Student: The target is a BON domain-containing protein from Paraburkholderia sprentiae.

Target sequence: MSGGAGAAADVEQRAQILPTEPSTRAHKHLAANKADRKLDSSVNKALARADGLDAQNIHVQAKNGEVTLHGSVPEQSQINRATDVASGVKGVTSVKNALKSEPAGN

Starting antibody Fv, numbered sequentially along each chain: VH: QVQLVQSGAEVKKPGSSVKVSCKASGGTFSLGQLGWVRQAPGQGLEWMGVIYYALGETDYPQRFQGRVTITADESTATAYMELRSLRSDDTAVYYCARHLVSETVSNALAYWGQGTLVTVSS VL: DIQMTQSPSSLSASVGDRVTITCRASDMISDDVNWYQHKPGEAPKLLIYSASNLHTGVPSRFSGSGSGTDFTLTINNLQPEDFATYYCQQSKSYPLSFGGGTKVEIK

Predicted starting complex, target first:
Amino acid sequence: MSGGAGAAADVEQRAQILPTEPSTRAHKHLAANKADRKLDSSVNKALARADGLDAQNIHVQAKNGEVTLHGSVPEQSQINRATDVASGVKGVTSVKNALKSEPAGN
Amino acid sequence: QVQLVQSGAEVKKPGSSVKVSCKASGGTFSLGQLGWVRQAPGQGLEWMGVIYYALGETDYPQRFQGRVTITADESTATAYMELRSLRSDDTAVYYCARHLVSETVSNALAYWGQGTLVTVSS
Amino acid sequence: DIQMTQSPSSLSASVGDRVTITCRASDMISDDVNWYQHKPGEAPKLLIYSASNLHTGVPSRFSGSGSGTDFTLTINNLQPEDFATYYCQQSKSYPLSFGGGTKVEIK
Repeated sequence: MSGGAGAAADVEQRAQILPTEPSTRAHKHLAANKADRKLDSSVNKALARADGLDAQNIHVQAKNGEVTLHGSVPEQSQINRATDVASGVKGVTSVKNALKSEPAGN
Repeated sequence: QVQLVQSGAEVKKPGSSVKVSCKASGGTFSLGQLGWVRQAPGQGLEWMGVIYYALGETDYPQRFQGRVTITADESTATAYMELRSLRSDDTAVYYCARHLVSETVSNALAYWGQGTLVTVSS
Repeated sequence: DIQMTQSPSSLSASVGDRVTITCRASDMISDDVNWYQHKPGEAPKLLIYSASNLHTGVPSRFSGSGSGTDFTLTINNLQPEDFATYYCQQSKSYPLSFGGGTKVEIK
């Protein structure tokens, strides 16, 4: 891997506290500021309304415009879909995709 | 790959408006963040604003406040930029471009339409 | 708003030359700089993103460097197809802004 990643590269993790998915000790215990909470809400709303995406097991962490997606989706194709949807939310400056594909509706 | 095809050249009078279309084609498409950039003759590139496809929000530089509206039609994969109250210094080539945001790409304009010449003259 | 000051505004060079173009931001922007090539009658093309990363399909003779406020685009072994205008663009904050451009002309 020379010269870094292409435009479709997966994102690295930066985390903000979510109710169900801690990422790091520091991010677990930080009080989210108003902008981070608004961004978290906007990304969750976008994921929930997106066609072709089962967002039930997606956990969003937003910090200073950096969004990390944790959890799972039922099909591999939905991993890239989730990144595309999140990248189209106002305020998102990067997207780290840490999703897994888990068939059978987890 | 994503292809962006724009509407044809236009000649307009001062005080009128123009609406330029940008249709995405060529495979799976998401508008994501779709921006507009113009270049007046002998000038550099100027960013005009963006639409965020996921929730339909927009962002515009102050200099275009009140004059530009960017919209999208999901069913046709087409975005539109409308510029109102045209002046002669709005003569330019107008481009649509897809903003890319990822872990390693910080809001770069990676895919561009072919450009639309708008001429504003009396 | 963040202004990008690009220099030189133009330069003359020969095939095979090494060309260096600089861009300075009015505020700290870490590595949030992209570089474009623009030829008359064509749309701009992305060359470098995030200060130093080559976009897919860009020849390795192009390179970018810098962080903070000072950034450089370097073209090694200049080729006939490289005669164009080059722009830097900051992506730290909206509104996005471009440098004034550097026209690279054949000597």

Tutor: Every binding outcome here is computed from predicted structures, and nothing is measured.

Student: Heavy G32, in CDR-H1, only grazes target G88. Is the G32→Y candidate worth synthesizing if my goal is tighter binding?

Tutor: No, it is predicted to bind far worse. No reliable binding arrangement emerges, so there are no new contacts to inspect. A rigid aromatic ring may not fit so close to the target helix.

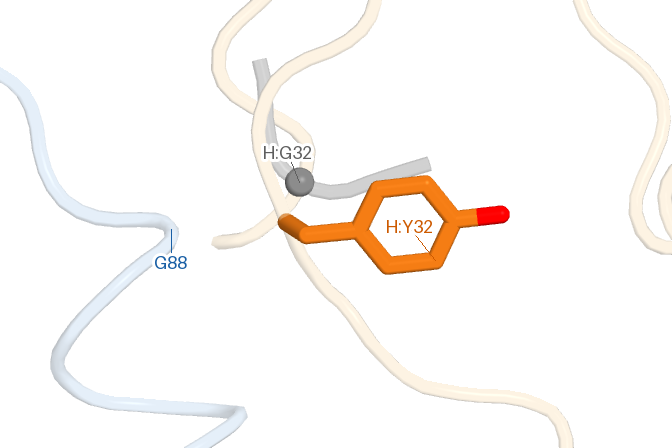
Heavy G32→Y is shown near target G88, with the old residue gray, the new one orange and the target blue. The close-ups each come from a single predicted structure, whose polar contacts are dashed; the text goes by what most predictions agree on, which may be fewer bonds.

Student: Heavy S102, in CDR-H3, lightly brushes target T93, S94 and V95. Is S102→P predicted to be the better binder?

Tutor: No, it is predicted worse. Proline makes only faint contact with target T83 and V95, and the antibody shifts. Heavy D59 gains a salt bridge to target K90, but heavy V101 loses its packing against target S94. Proline's constrained backbone may keep the loop from lying well along the target strand.

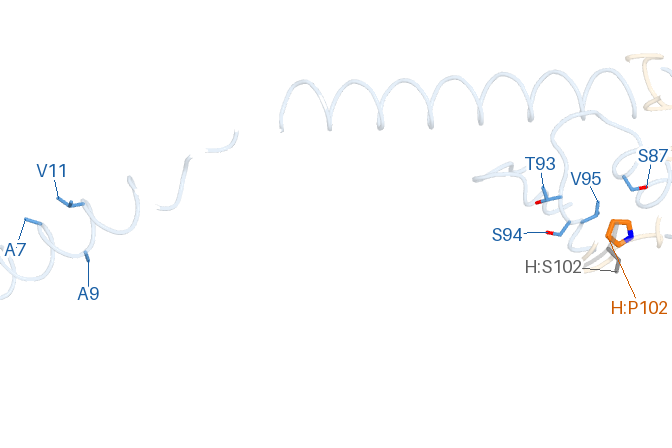
Heavy S102→P is shown with target residues including T93, S94 and V95.

Student: Heavy Q33, in CDR-H1, hydrogen-bonds to the backbone of target S87. Would Q33→Y bind better or worse than the starting design?

Tutor: Far worse, by prediction, with no dependable placement on the target. Tyrosine probably cannot put a hydrogen-bond donor where the slimmer, flexible glutamine does.

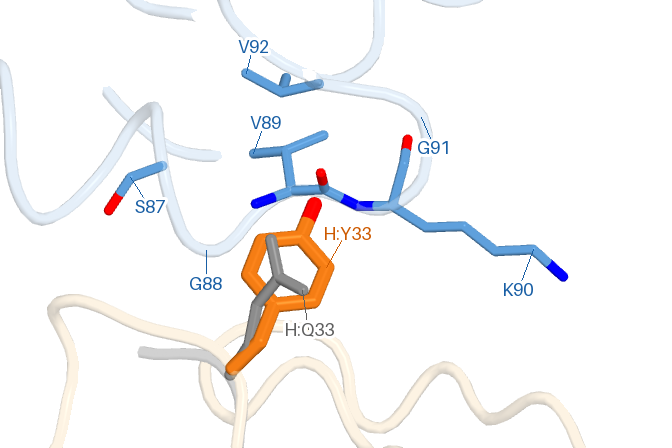
Heavy Q33→Y is overlaid on the earlier design's pose beside target S87 through V92.

Student: Heavy Y52, in CDR-H2, rests against target V89 and K90. Assume Y52→R is introduced. Is binding predicted to drop?

Tutor: Yes, it is predicted to drop sharply, and the modelled complex is too uncertain to read. The likely costs are losing a flat packing surface and bringing a positive charge next to target K90.

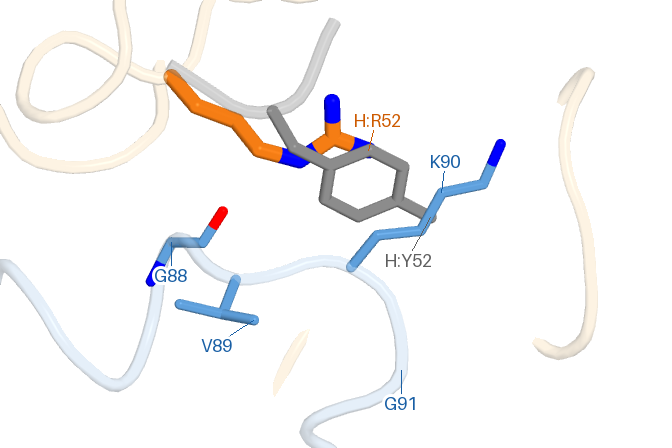
Heavy Y52→R is shown with target G88, V89, K90 and G91.

Student: Heavy L55, also in CDR-H2, lies against target helix residues S42, K45, A46 and R49. Would you expect L55→V to destabilise the complex?

Tutor: Yes, I expect it to be greatly destabilised, and no trustworthy pose appears. Valine is still hydrophobic, but it is shorter and branches closer to the backbone, so it may fail to reach that helix. The starting design remains the current lead.

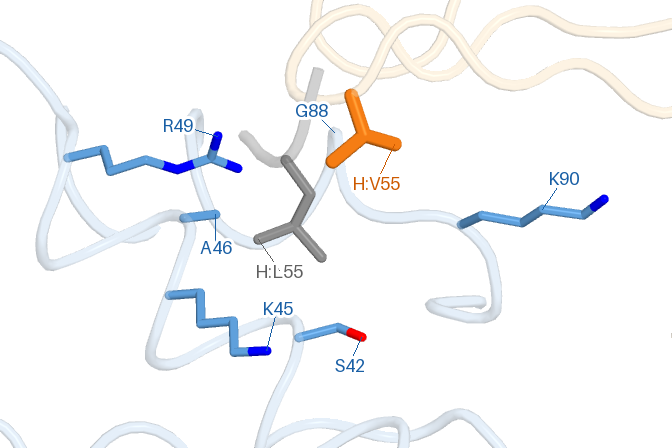
Heavy L55→V is shown with target residues including S42, K45, A46 and R49.

Student: In the same loop, heavy Y53 just skims target G88. Heavy A54 sits against target G88 and V89 and shares a backbone hydrogen bond with G88. Would Y53→F + A54→S help or hurt the interaction?

Tutor: The pair is predicted to help, and this candidate becomes the current lead. Both heavy F53 and S54 form backbone hydrogen bonds with target G88. The serine also hydrogen-bonds to the backbone of target V85 and nestles against V85 and G88. A small hydroxyl plausibly suits this close approach to the helix, but the substitutions arrive together, so neither can take the credit alone.

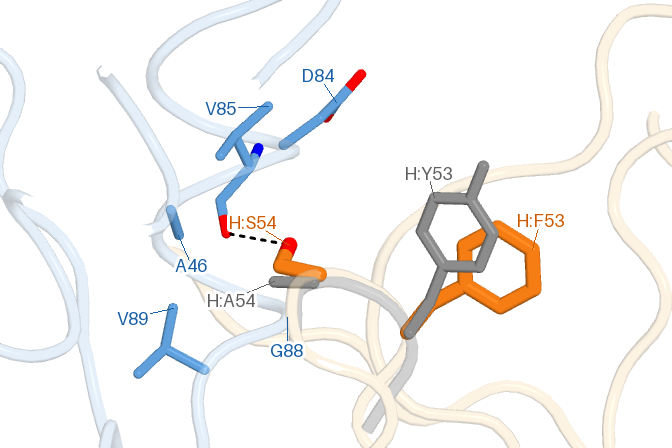
Heavy Y53→F + A54→S is shown with target residues including V85, G88 and V89.

Student: Heavy S106, in CDR-H3, hardly reaches target T93. Is S106→R worth synthesizing for tighter binding?

Tutor: Yes, likely worth it: predicted binding improves, and the substitution joins the current lead. Arginine forms a salt bridge with target E66 and a hydrogen bond with T93. Its length and positive charge seem to engage strand residues that serine cannot, apparently outweighing the loss of a hydrogen bond from heavy Q33 to the backbone of target V92.

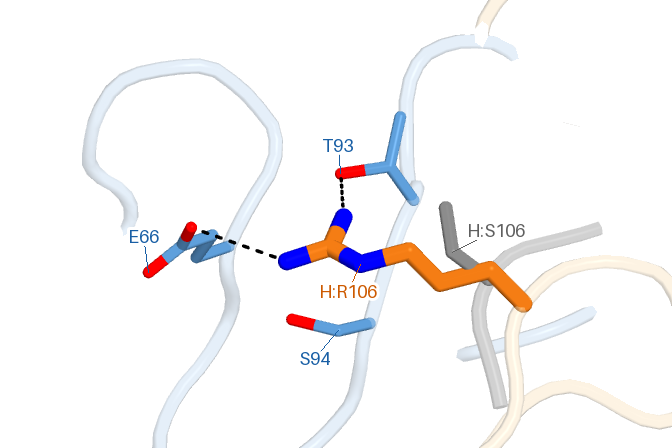
Heavy S106→R is shown with target E66, T93 and S94.

Student: Heavy G32 now has slight contact with target D84, S87 and G88, while heavy Y52 covers target G88, V89 and K90. Is G32→I + Y52→W predicted to be the better binder?

Tutor: No, it is predicted worse. Isoleucine packs against target D84 and S87, and tryptophan keeps tyrosine's partners. However, heavy V101 loses its packing against target S87, and heavy R106 loses its salt bridge to target E66. The added bulk may displace CDR-H3, though I cannot say which substitution is responsible.

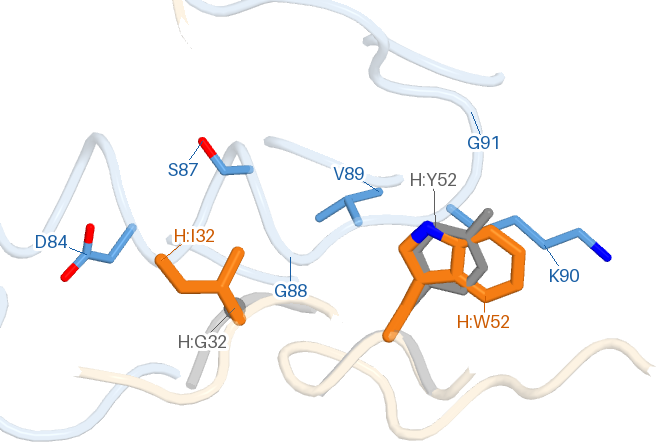
Heavy G32→I + Y52→W is shown with target D84 and S87 through G91.

Student: Heavy R106 pairs with target E66 and hydrogen-bonds to T93. Would R106→I bind better or worse than the current lead?

Tutor: The prediction is worse. Isoleucine only brushes target T93, and both polar interactions disappear. Since serine also falls short, this position probably benefits from reach and charge together.

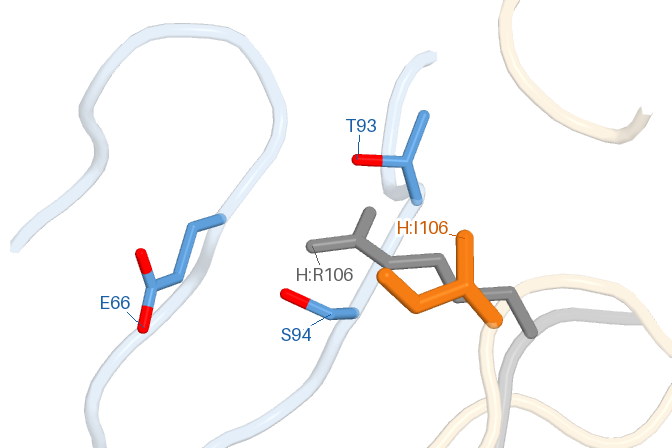
Heavy R106→I is shown with target E66, T93 and S94.

Student: Heavy G32 still skirts target D84, S87 and G88. Assume G32→Q is introduced. Is binding predicted to drop?

Tutor: No, it is predicted to stay about level, so the current lead keeps glycine. Glutamine hydrogen-bonds to target D84 and leans on S87. Heavy D59 gains packing against target K90, and heavy V101 gains a backbone hydrogen bond to target S87, but heavy R98 loses its salt bridge with target D84. The gains and the loss may cancel. A flexible polar side chain seems tolerable here, although tyrosine fares badly in the starting design.

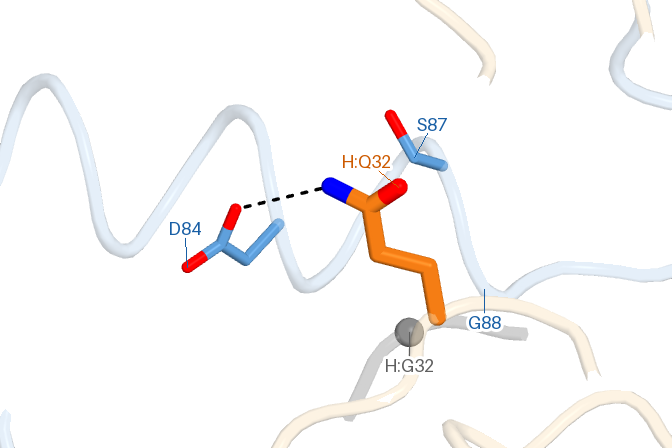
Heavy G32→Q is shown with target D84, S87 and G88.

Student: Heavy E57, in CDR-H2, lies along target K90, and heavy R98, in CDR-H3, makes that salt bridge to target D84. Would you expect E57→A + R98→G to destabilise the complex?

Tutor: Yes, severe destabilisation is predicted, with no convincing bound arrangement. The pair removes a packing side chain and a salt bridge, and glycine may also loosen the base of CDR-H3. This candidate cannot separate those effects.

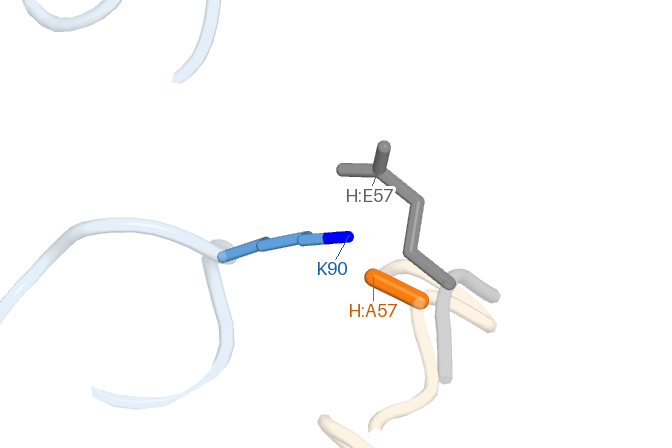
Heavy E57→A is shown beside target K90, with the variant overlaid on the earlier design's pose.

Student: Take heavy E57 alone, with its contact to target K90. Would E57→M help or hurt?

Tutor: Neither, really: predicted binding is about the same, and glutamate stays. Methionine rests against target K90 too, which suggests that this contact depends more on side-chain packing than on negative charge.

Student: Does that change the current lead?

Tutor: No. I should take heavy position 54 before going further with it, since that candidate comes earlier in the order.

Student: Heavy S54 hydrogen-bonds to the backbones of target V85 and G88 and sits close against G88. Is S54→F worth synthesizing for tighter binding?

Tutor: No, it is predicted to bind far worse. Phenylalanine makes only glancing contacts with target A46, R49 and G88, and both hydrogen bonds are gone. Alanine and serine both allow the backbone bond to target G88, so the ring is probably too large to let the loop approach.

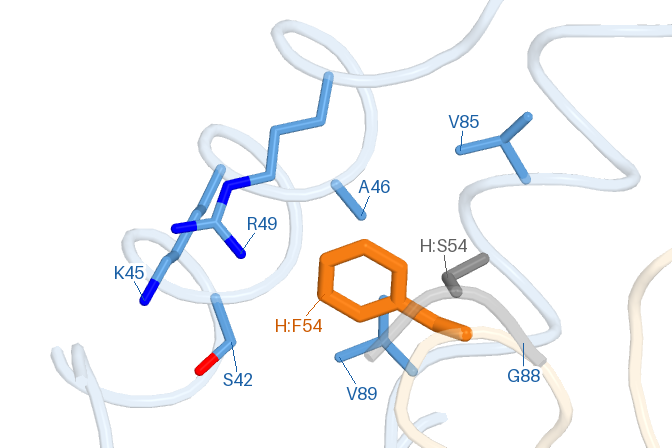
Heavy S54→F is shown with target residues including A46, R49, V85 and G88.

Student: Returning to heavy E57 and its packing against target K90, is E57→M compared with that same current lead?

Tutor: Yes, and it is predicted comparable. With the contact preserved, methionine looks like a tolerated alternative that brings no advantage.

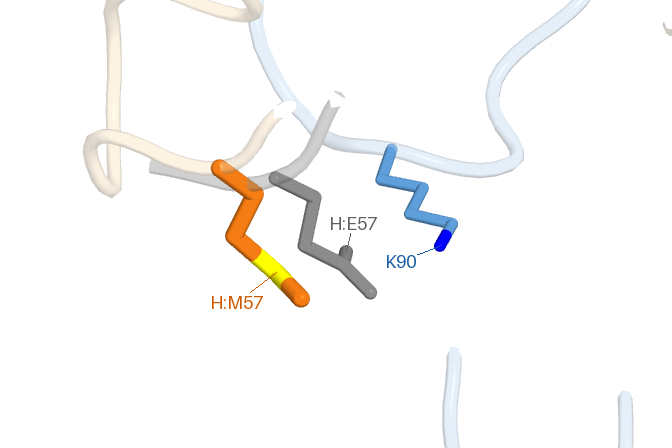
Heavy E57→M is shown with target K90.

Student: Heavy Q33 hydrogen-bonds to the backbone of target S87. Would Q33→R bind better or worse than the current lead?

Tutor: Better, by prediction, and it is carried forward. Arginine keeps the bond to target S87 and adds one to the backbone of V92. Its long, flexible side chain carries several donors, which probably lets it span both sites in a way tyrosine cannot.

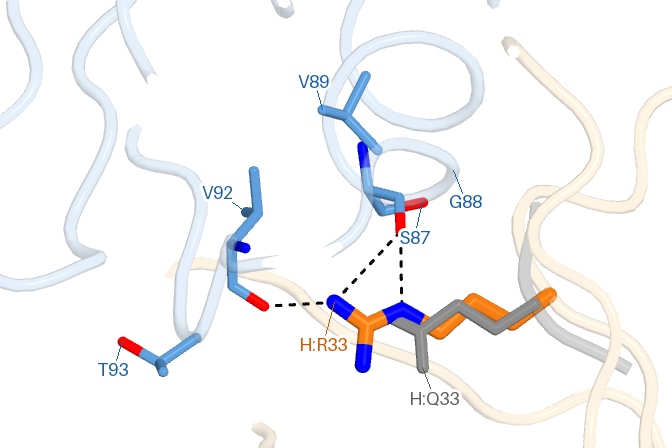
Heavy Q33→R is shown with target residues including S87 and V92.

Student: Heavy S102 now shares a backbone hydrogen bond with target V95. Assume S102→D is introduced. Is binding predicted to drop?

Tutor: Yes, it is predicted to drop, so serine stays. Aspartate loses that bond and scarcely contacts target V95. Also lost are heavy S30's hydrogen bond to target R81, heavy S54's packing against target V85, and heavy R106's salt bridge to target E66. Like proline, aspartate may disturb how CDR-H3 meets the strand, with effects that spread across the interface.

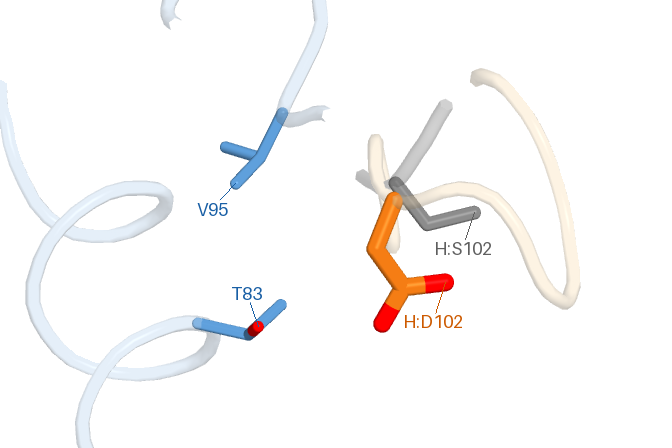
Heavy S102→D is shown with target T83 and V95.

Student: Which design comes out best overall?

Tutor: The one carrying heavy Q33→R + Y53→F + A54→S + S106→R, with the light chain unchanged. It is predicted to bind far better than the start, and its interface is modelled with confidence.

Its sequence is: VH: QVQLVQSGAEVKKPGSSVKVSCKASGGTFSLGRLGWVRQAPGQGLEWMGVIYFSLGETDYPQRFQGRVTITADESTATAYMELRSLRSDDTAVYYCARHLVSETVRNALAYWGQGTLVTVSS VL: DIQMTQSPSSLSASVGDRVTITCRASDMISDDVNWYQHKPGEAPKLLIYSASNLHTGVPSRFSGSGSGTDFTLTINNLQPEDFATYYCQQSKSYPLSFGGGTKVEIK

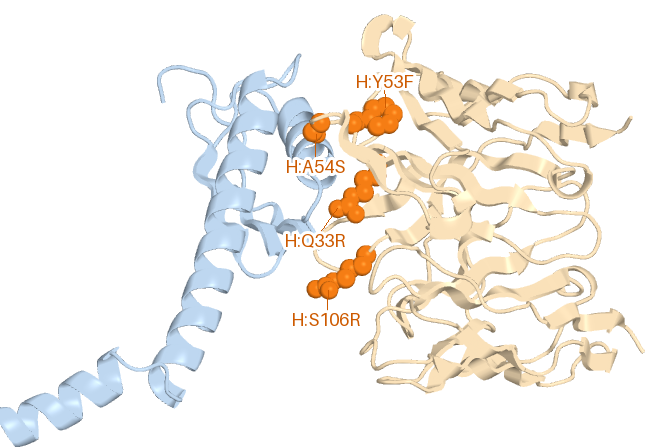
The whole final complex is shown with the target pale blue, the binder pale orange and the side chains that differ from the start as orange spheres.

Student: What does this target want from a binder?

Tutor: The predictions favor heavy-chain loops that hydrogen-bond to the target's backbone. Arginine at heavy 33 spans target S87 and V92. A small serine at heavy 54, introduced alongside F53, reaches target V85 and G88. The backbones of heavy S102 and E103 meet target V95.

They also favor well-fitted packing, with tyrosine at heavy 52 over target G88 through K90 and leucine at heavy 55 against target S42, K45 and A46. Heavy 57 accepts glutamate or methionine beside target K90. Complementary charges complete the interface: heavy R106 with target E66, heavy R98 with target D84, and heavy D59 with target K90, though only R106 is tested on its own.

On the heavy chain, the predictions argue against tyrosine at 32 or 33, arginine at 52, a bulky ring at 54, the shorter valine at 55, proline or aspartate at 102, and isoleucine at 106. They also disfavor enlarging 32 and 52 together, or trimming 57 and 98 together.